The target is a bacterial DUF309 domain-containing protein, and the sequence shown may be just one domain of it. The binding site lies across several helices and their neighbouring loops, mixing hydrophobic and charged side chains. The binder is a 72-residue minibinder.

Target sequence: MEHPEPPRYTDRPFPAYRFLPFQDDPERPHPRNDPAGHSYQEKDEHLPPFVADAWRECGPYLYGVDLFNYGYWWEAHEAFEAVWMVAGQKATRQGRFLQGLIQLAAAQLKRVMGAQRGAEFLTGAGCEKLSEVDGVYLGIDVAALVGDAKLCFAEDCGEFPSIELRF

Starting binder: MTEEERELLKELRRFGPNQAEKAEKIFKKFVKIYKKADPETRKELLRRADMAAIIDEDLDRQLKKFKKYLKR

Structure prediction before any mutation:
């Protein structure tokens, strides 16, 4: 059965591979620690402050969504963390919302490695943070994403939530 | 910034969700290095530890405890 491809919101090429931190795969080394990794020796970017109302113009946020939707969950959590660092971290609404997205990405990694307790924790904590807002926030229909995340986890059917942005 | 501090910052950035045993080890290392670091480096170390703690409950718990200690 084929799944429709999710939309792309950026033209930025994906990394060479999806990193799975629980595997010792020499074809997929740790992106930052191994000379063959796709993030080796990357300098930390100095992003401008993230402004919630201008999310449509934040390339790193949009790329994080693309990464999330295409199964690059390690890379998605890193992209969202970079935005989180300039969004006010846990002190702001947008920062806590980004923490929710980070936690959903990490939950998917835990799911694929069979770490059930960790996946439960991260799915729950992520959904709680996302649910601090109602309606559409940063382009995301929150109830739809939270419902999708809970359903995908509860059914254990191999499906993963995706993010649809409403511009 | 010392080489030791740089290596810890890299280790915190590479920290992943399946690393519970490593959470305790990295936190002990963090405390040792933090105590020796200058104020600018301490701020960066805390930022990176906060980032790692988003995905690790044990690290988050230990870091919160340490931050309470620092406020005294």
């Amino acid at each position: 059965m084929e799944h429709p491809e999710p939309p792309r919101y950026t033209d930025r090429p994906f990394p060479a591979y999806r990193f799975l931190p629980f595997q010792d795969d020499p074809e997929r080394p740790h992106p930052r620690n191994d000379p063959a990794g796709h993030s080796y020796q990357e300098k930390d970017e100095h992003l401008p402050p993230f402004v919630a109302d201008a999310w449509r113009e934040c390339g790193p946020y949009l790329y994080g969504v693309d990464l999330f939707n295409y199964g690059y969950w390690w890379e998605a959590h890193e992209a969202f963390e970079a935005v989180w660092m300039v969004a006010g971290q846990k002190a702001t609404r947008q920062g806590r919302f980004l923490q929710g997205l980070i936690q959903l990405a990490a939950a998917q990694l835990k799911r694929v490695m069979g770490a059930q307790r960790g996946a439960e924790f991260l799915t729950g904590a992520g959904c709680e943070k996302l649910s601090e807002v109602d309606g559409v926030y940063l382009g995301i229909d929150v109830a739809a994403l939270v419902g999708d995340a809970k359903l995908c986890f509860a059914e254990d059917c191999g499906e993963f939530p995706s993010i649809e942005l409403r511009f | 910034m010392t080489e030791e501090e740089r290596e810890l910052l890299k280790e915190l950035r590479r920290f992943g969700p399946n690393q519970a045993e490593k959470a305790e080890k990295i936190f002990k290392k963090f405390v040792k290095i933090y105590k020796k670091a200058d104020p600018e480096t301490r701020k960066e170390l805390l930022r990176r530890a906060d980032m790692a703690a988003i995905i690790d409950e044990d690290l988050d718990r230990q870091l919160k405890k340490f931050k309470k200690y620092l406020k005294r």

Every structure and binding effect here, however believable, is computed rather than measured. Each round mutates the best design so far and is compared with it.

Round 1. What does M51A do? The binder's M51, in helix 3, packs against target E81, W84 and M85.

Prediction: Predicted affinity increases greatly, and M51A is carried forward. Alanine still meets target E81 and W84 but no longer reaches M85. Methionine probably crowds a spot where a methyl group lets the helix sit comfortably.

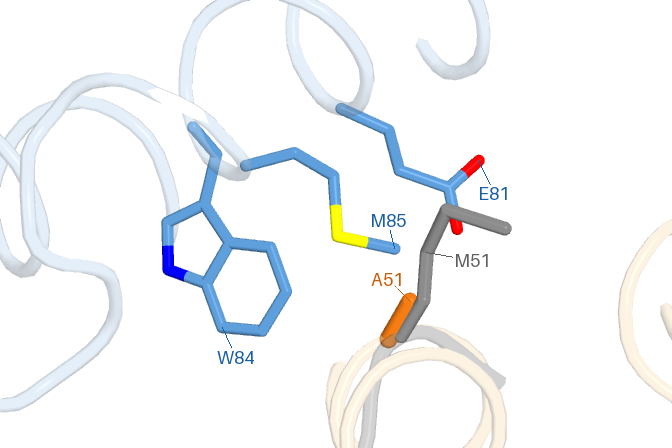
M51A beside target E81, W84 and M85, with the old side chain gray, the new one orange and target residues blue. The close-ups each come from a single predicted structure, whose polar contacts are dashed; some don't hold up in repeat predictions, and the text doesn't count them.

Round 2. What follows from N18H with A51P? The binder's loop residue N18 hydrogen-bonds to the backbone of target P21 and rests against P21, F22 and M113. Binder A51 meets target E81 and W84.

Prediction: Computed binding goes down steeply, and the pair is dropped. The binder has no reliable placement. Proline likely distorts helix 3, though the histidine may contribute.

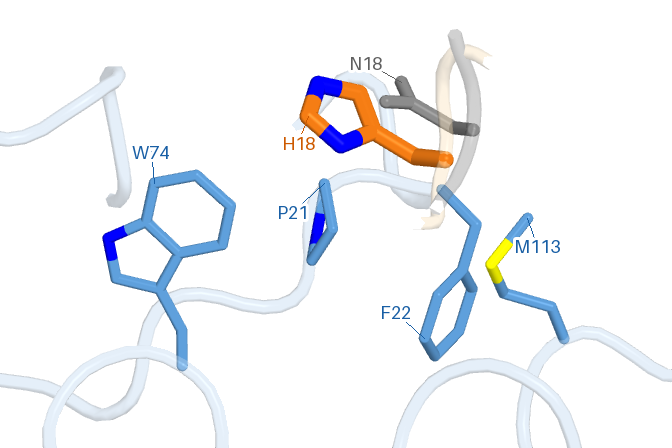
N18H near target P21, F22, W74 and M113.

Round 3. How do R13H and R47A fare? Binder R13, in helix 1, forms a salt bridge with target D44 while lying against the similarly charged R32. Binder R47, in helix 3, touches target M85 and hydrogen-bonds to its backbone.

Prediction: The variant is predicted to bind worse and is set aside. H13 only grazes target W74 and E81, while A47 still touches M85. The binder shifts, losing contacts with target N33, K110 and F22. Losing either arginine's polar link could be responsible.

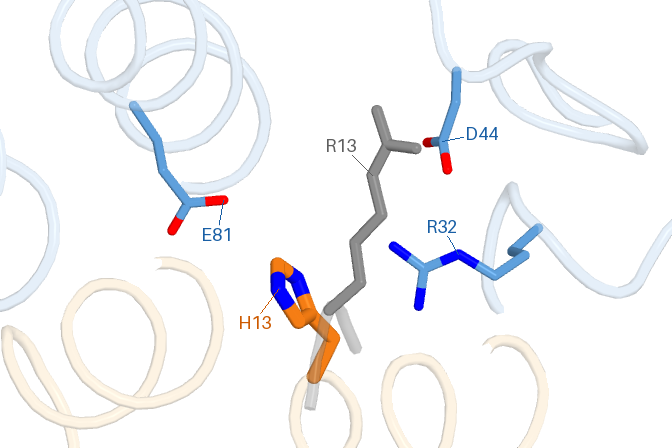
R13H with target R32, D44 and E81.

Round 4. What about P17M with R47L? The binder's loop residue P17 lies against target L109 and K110, with a backbone hydrogen bond to K110. Binder R47 holds target M85.

Prediction: Predicted affinity decreases sharply, so neither stays. No dependable complex emerges. Proline's ring may hold the loop in shape, but the two mutations cannot be separated here.

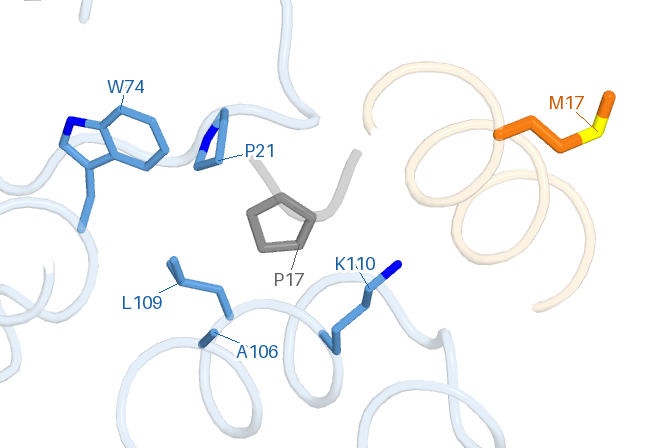
P17M, laid onto the earlier design's pose, with target P21, W74, A106, L109 and K110.

Round 5. What comes of R47N with D60E? Binder R47 bonds to the backbone of target M85, and D60, in helix 4, brushes target K90.

Prediction: Computed binding goes down, and both are discarded. N47 stays against target M85 and hydrogen-bonds to Q89 instead, while E60 has no lasting contact. The new bond may be a poor substitute, although E60 could also carry a cost.

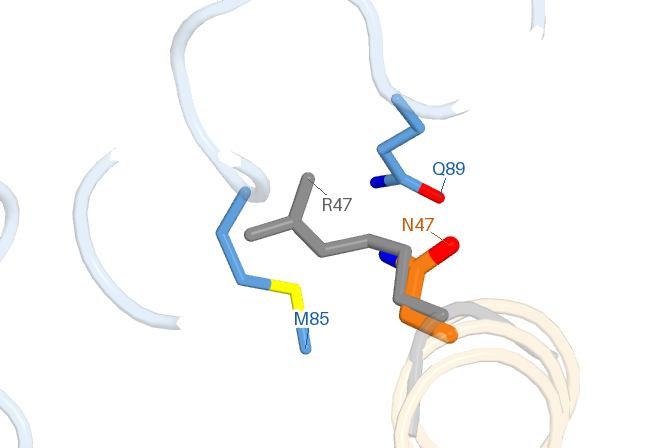
R47N beside target M85 and Q89.

Round 6. What does P17K do? Binder P17 sits against target L109 and K110.

Prediction: This design is predicted to bind much worse and is dropped. Its position on the target becomes uncertain. Lysine puts a positive charge near target K110, but the uncharged methionine also appeared in a much weaker variant, so the likelier common cause is losing proline's compact, rigid ring.

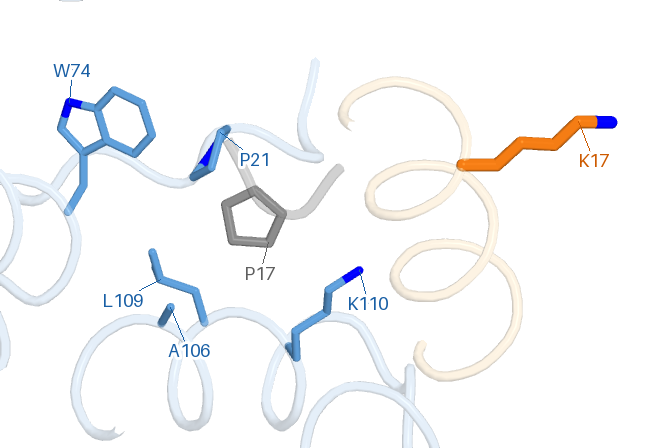
P17K, overlaid on the earlier design's pose, with target P21, W74, A106, L109 and K110.

Round 7. How does R48H combine with D50E? In the binder's helix 3, R48 now forms a salt bridge with target E81 and touches M85. Binder D50 pairs with target K90 and touches W84.

Prediction: Predicted affinity decreases substantially, and the pair is rejected. E50 keeps the bridge to target K90 but leaves W84, while H48 retains only M85. The short, mostly neutral histidine plausibly cannot replace arginine's charge pairing.

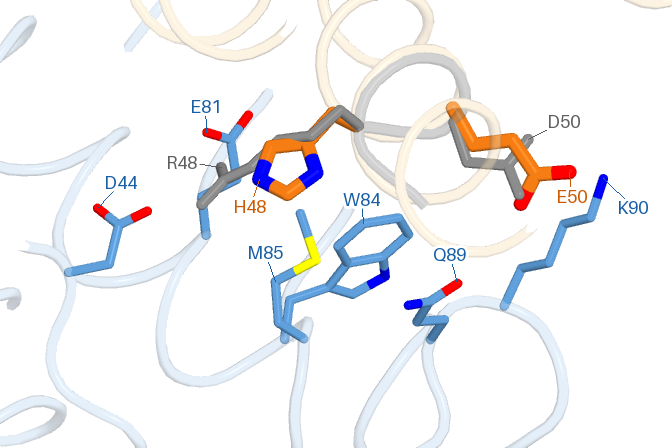
D50E and R48H among target D44, E81, W84, M85, Q89 and K90.

Round 8. What is the effect of I54A? Binder I54, in helix 3, nestles among target W84, Q99, I102 and Q103, with a backbone hydrogen bond to Q103.

Prediction: Computed binding goes down a long way, and isoleucine stays. The variant finds no convincing position. Alanine probably leaves empty a pocket that anchors the binder.

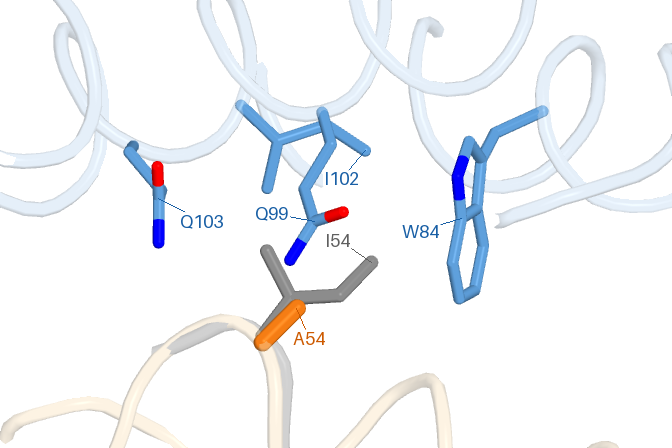
I54A among target W84, Q99, I102 and Q103.

Round 9. What happens with A51G and E57A? Binder A51 meets target E81 and W84, and E57, in helix 4, rests on target F121.

Prediction: The pair is predicted to bind worse and is not kept. A57 still touches target F121, whereas G51 hardly reaches E81 and W84. Glycine removes the methyl group and tends to loosen helices, making it the likelier, though unproven, cause.

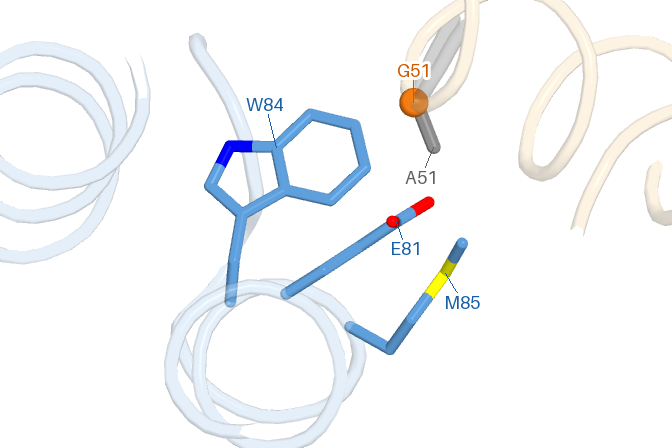
A51G beside target E81, W84 and M85.

Round 10. How does I54F fare? Binder I54 occupies the pocket of target W84, Q99, I102 and Q103.

Prediction: Predicted affinity decreases markedly, so the mutation is dropped. F54 keeps its contacts except the packing against target Q103. Elsewhere, binder R47 gains target Q89 and binder R14 loses target N33. These modest changes hardly explain the drop; a flat ring may fit less well than a branched chain.

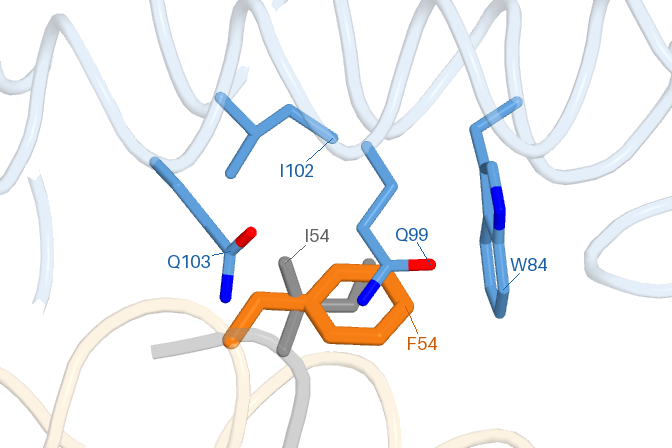
I54F with target W84, Q99, I102 and Q103.

Round 11. What about A52N with I54H? Binder A52, in helix 3, skims target E81, while I54 sits in its pocket beside target W84.

Prediction: Computed binding goes down heavily, and neither is retained. No trustworthy binding arrangement appears. A polar ring probably suits this pocket poorly, consistent with the other replacements at 54, though N52 may add to the loss.

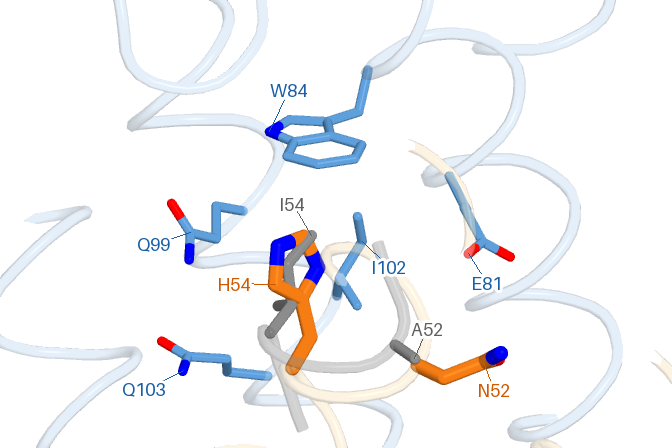
I54H and A52N near target E81, W84, Q99, I102 and Q103.

Round 12. What follows from K10E with D50E? Binder K10, in helix 1, has no persistent target contact. Binder D50 pairs with target K90 and touches W84.

Prediction: The design is predicted to bind better, and both mutations are carried forward. E10 forms a salt bridge with target R32, while E50 only brushes W84, Q89 and K90. Binder N18 loses target F22, and binder R47 loses target M85. The charge reversal near R32 is the likeliest benefit, but it is not tested alone.

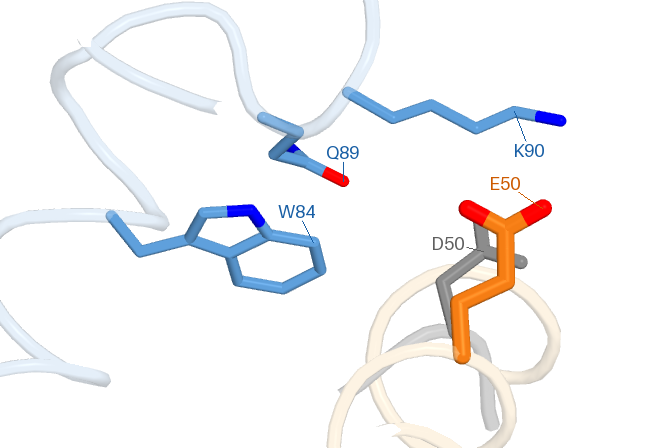
D50E beside target W84, Q89 and K90.

Round 13. What does R48M do? Binder R48 pairs with target E81 and lies against M85.

Prediction: Predicted affinity decreases, and arginine stays. M48 loses the salt bridge and scarcely touches target M85, although binder N18 regains its bond to the backbone of target P21. Methionine is long but neutral, suggesting that charge matters here.

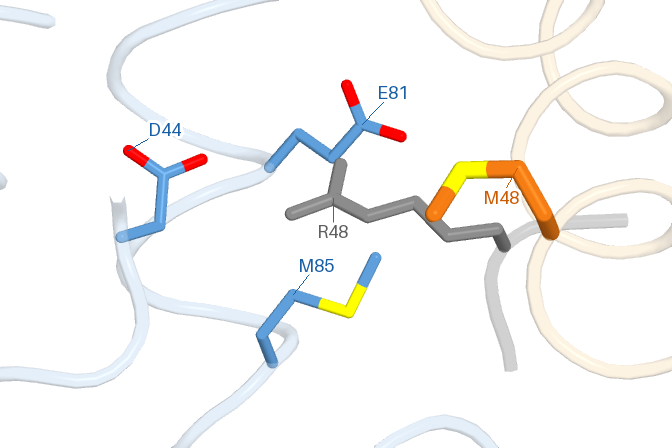
R48M with target D44, E81 and M85.

Round 14. How do F15A and R48L fare? The binder's loop residue F15 grazes target W74, and R48 engages target E81 and M85.

Prediction: Computed binding goes down sharply, and both are discarded. A15 still grazes target W74, L48 just brushes M85, and binder P17 loses a contact with target P21. The missing salt bridge probably hurts, and removing phenylalanine may also unsettle the binder's own fold.

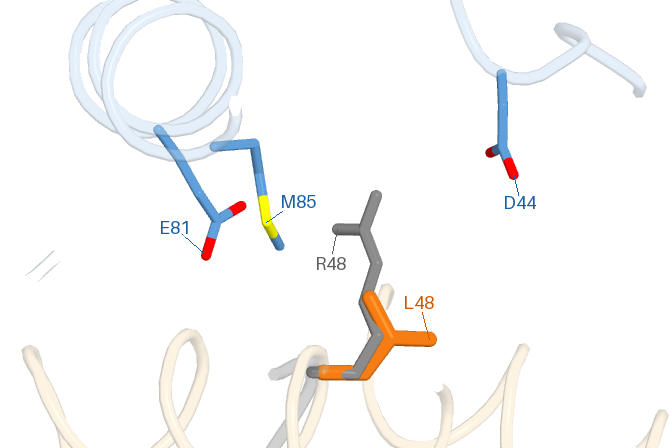
R48L with target D44, E81 and M85.

Round 15. What comes of N18D with R48G? Binder N18 now only skims target K110, while R48 bridges to target E81.

Prediction: This variant is predicted to bind far worse and is set aside. D18 meets target P21 and M113, but G48 has no stable contact. Binder P17 trades target P21 for A106 and a backbone bond to K110, and binder R14 loses links to target H30 and R32. Glycine's lack of charge and helix support could outweigh anything D18 offers.

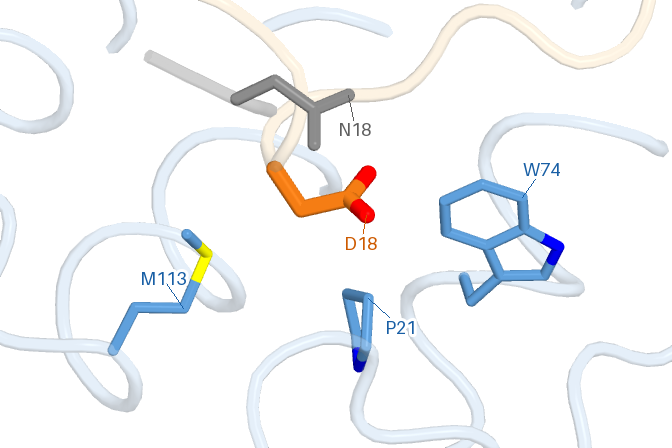
N18D near target P21, W74 and M113.

Round 16. What about R48P with K67R? Binder R48 contacts target E81 and M85. Binder K67, in helix 4, lies near the similarly charged target K90.

Prediction: Predicted affinity decreases greatly, so the pair is dropped. P48 loses steady contact with the target, and R67 leaves the like charges together. Proline likely disturbs the helix as well as removing the salt bridge.

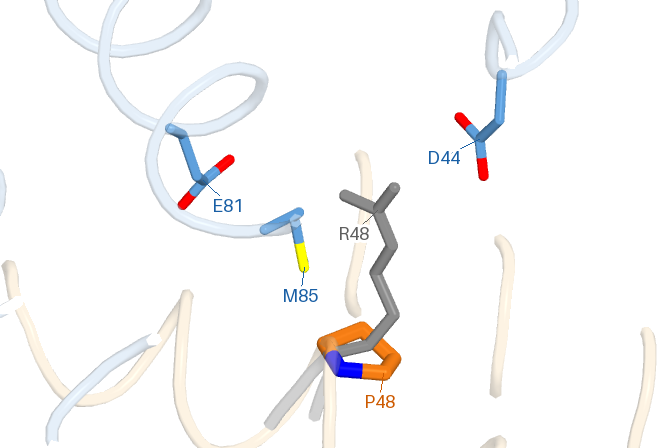
R48P with target D44, E81 and M85.

Round 17. What happens with E10L and I54A? Binder E10 pairs with target R32, and I54 sits among target W84, Q99, I102 and Q103.

Prediction: Computed binding goes down steeply, and neither is kept. The binder again lacks a reliable placement. I54A alone does the same in round 8, so this reveals little about position 10.

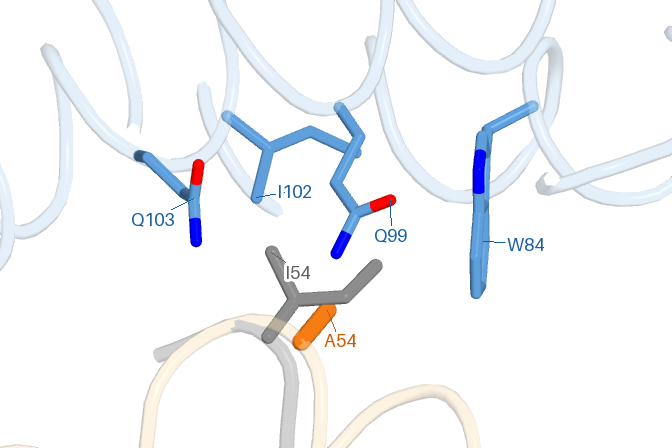
I54A beside target W84, Q99, I102 and Q103.

Round 18. How does R14W combine with N18D? Binder R14, in helix 1, rests on target H30 and R32, with a backbone hydrogen bond to H30 and another hydrogen bond to N33. Binder N18 skims target K110.

Prediction: Predicted affinity increases, and both mutations are kept. W14 packs against target R32, S39, W74 and E78. D18 touches target F19 and P21 and hydrogen-bonds to H30 and W74. Binder R13 leaves target R32 and gains a salt bridge with E78, while binder P17 exchanges target P21 for H77 and A106. Broader packing, new hydrogen bonds and less repulsion may all help, so neither mutation gets sole credit.

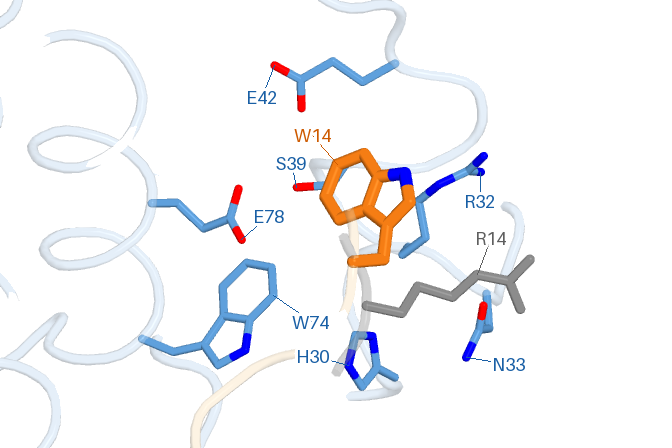
R14W among target H30, R32, N33, S39, E42, W74 and E78.

The best design overall comes from round 18 and carries K10E, R14W, N18D, D50E and M51A. It is predicted to bind far better than the starting binder, with a confidently modelled interface.

Final binder: MTEEERELLEELRWFGPDQAEKAEKIFKKFVKIYKKADPETRKELLRRAEAAAIIDEDLDRQLKKFKKYLKR

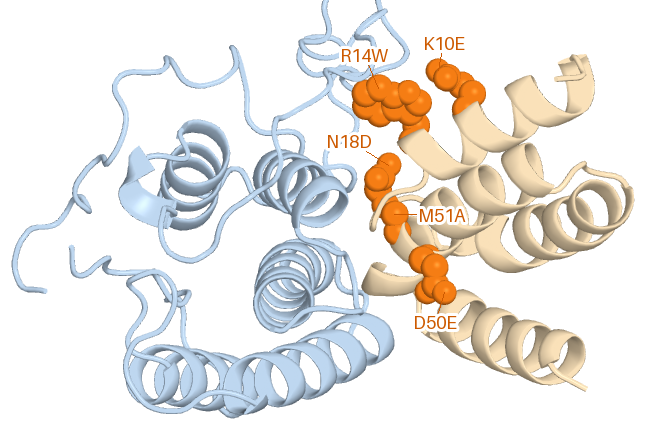
The final complex, with the target pale blue, the binder pale orange and side chains that differ from the start as orange spheres.

For this target, the predictions favor close fit at three binder positions: branched, hydrophobic isoleucine at 54 in the pocket of target W84, Q99, I102 and Q103; small alanine at 51 against target E81 and W84; and proline at 17 beside target L109 and K110. They also favor arginine at binder position 48, which pairs with target E81 in intermediate designs and D44 in the final one.

Other preferences rest on paired mutations and are less certain. On the binder, these are glutamate at 10 facing target R32, arginine at 13 for target D44 and E78, tryptophan at 14 against target W74, aspartate at 18 for target H30 and W74, and arginine at 47 by target M85. Binder position 50 stays acidic, near target K90.

The predictions argue against shrinking binder position 54 or putting a ring there, bulk at 51, replacing P17, removing the charge at 48, and placing proline or glycine in the contacting part of helix 3.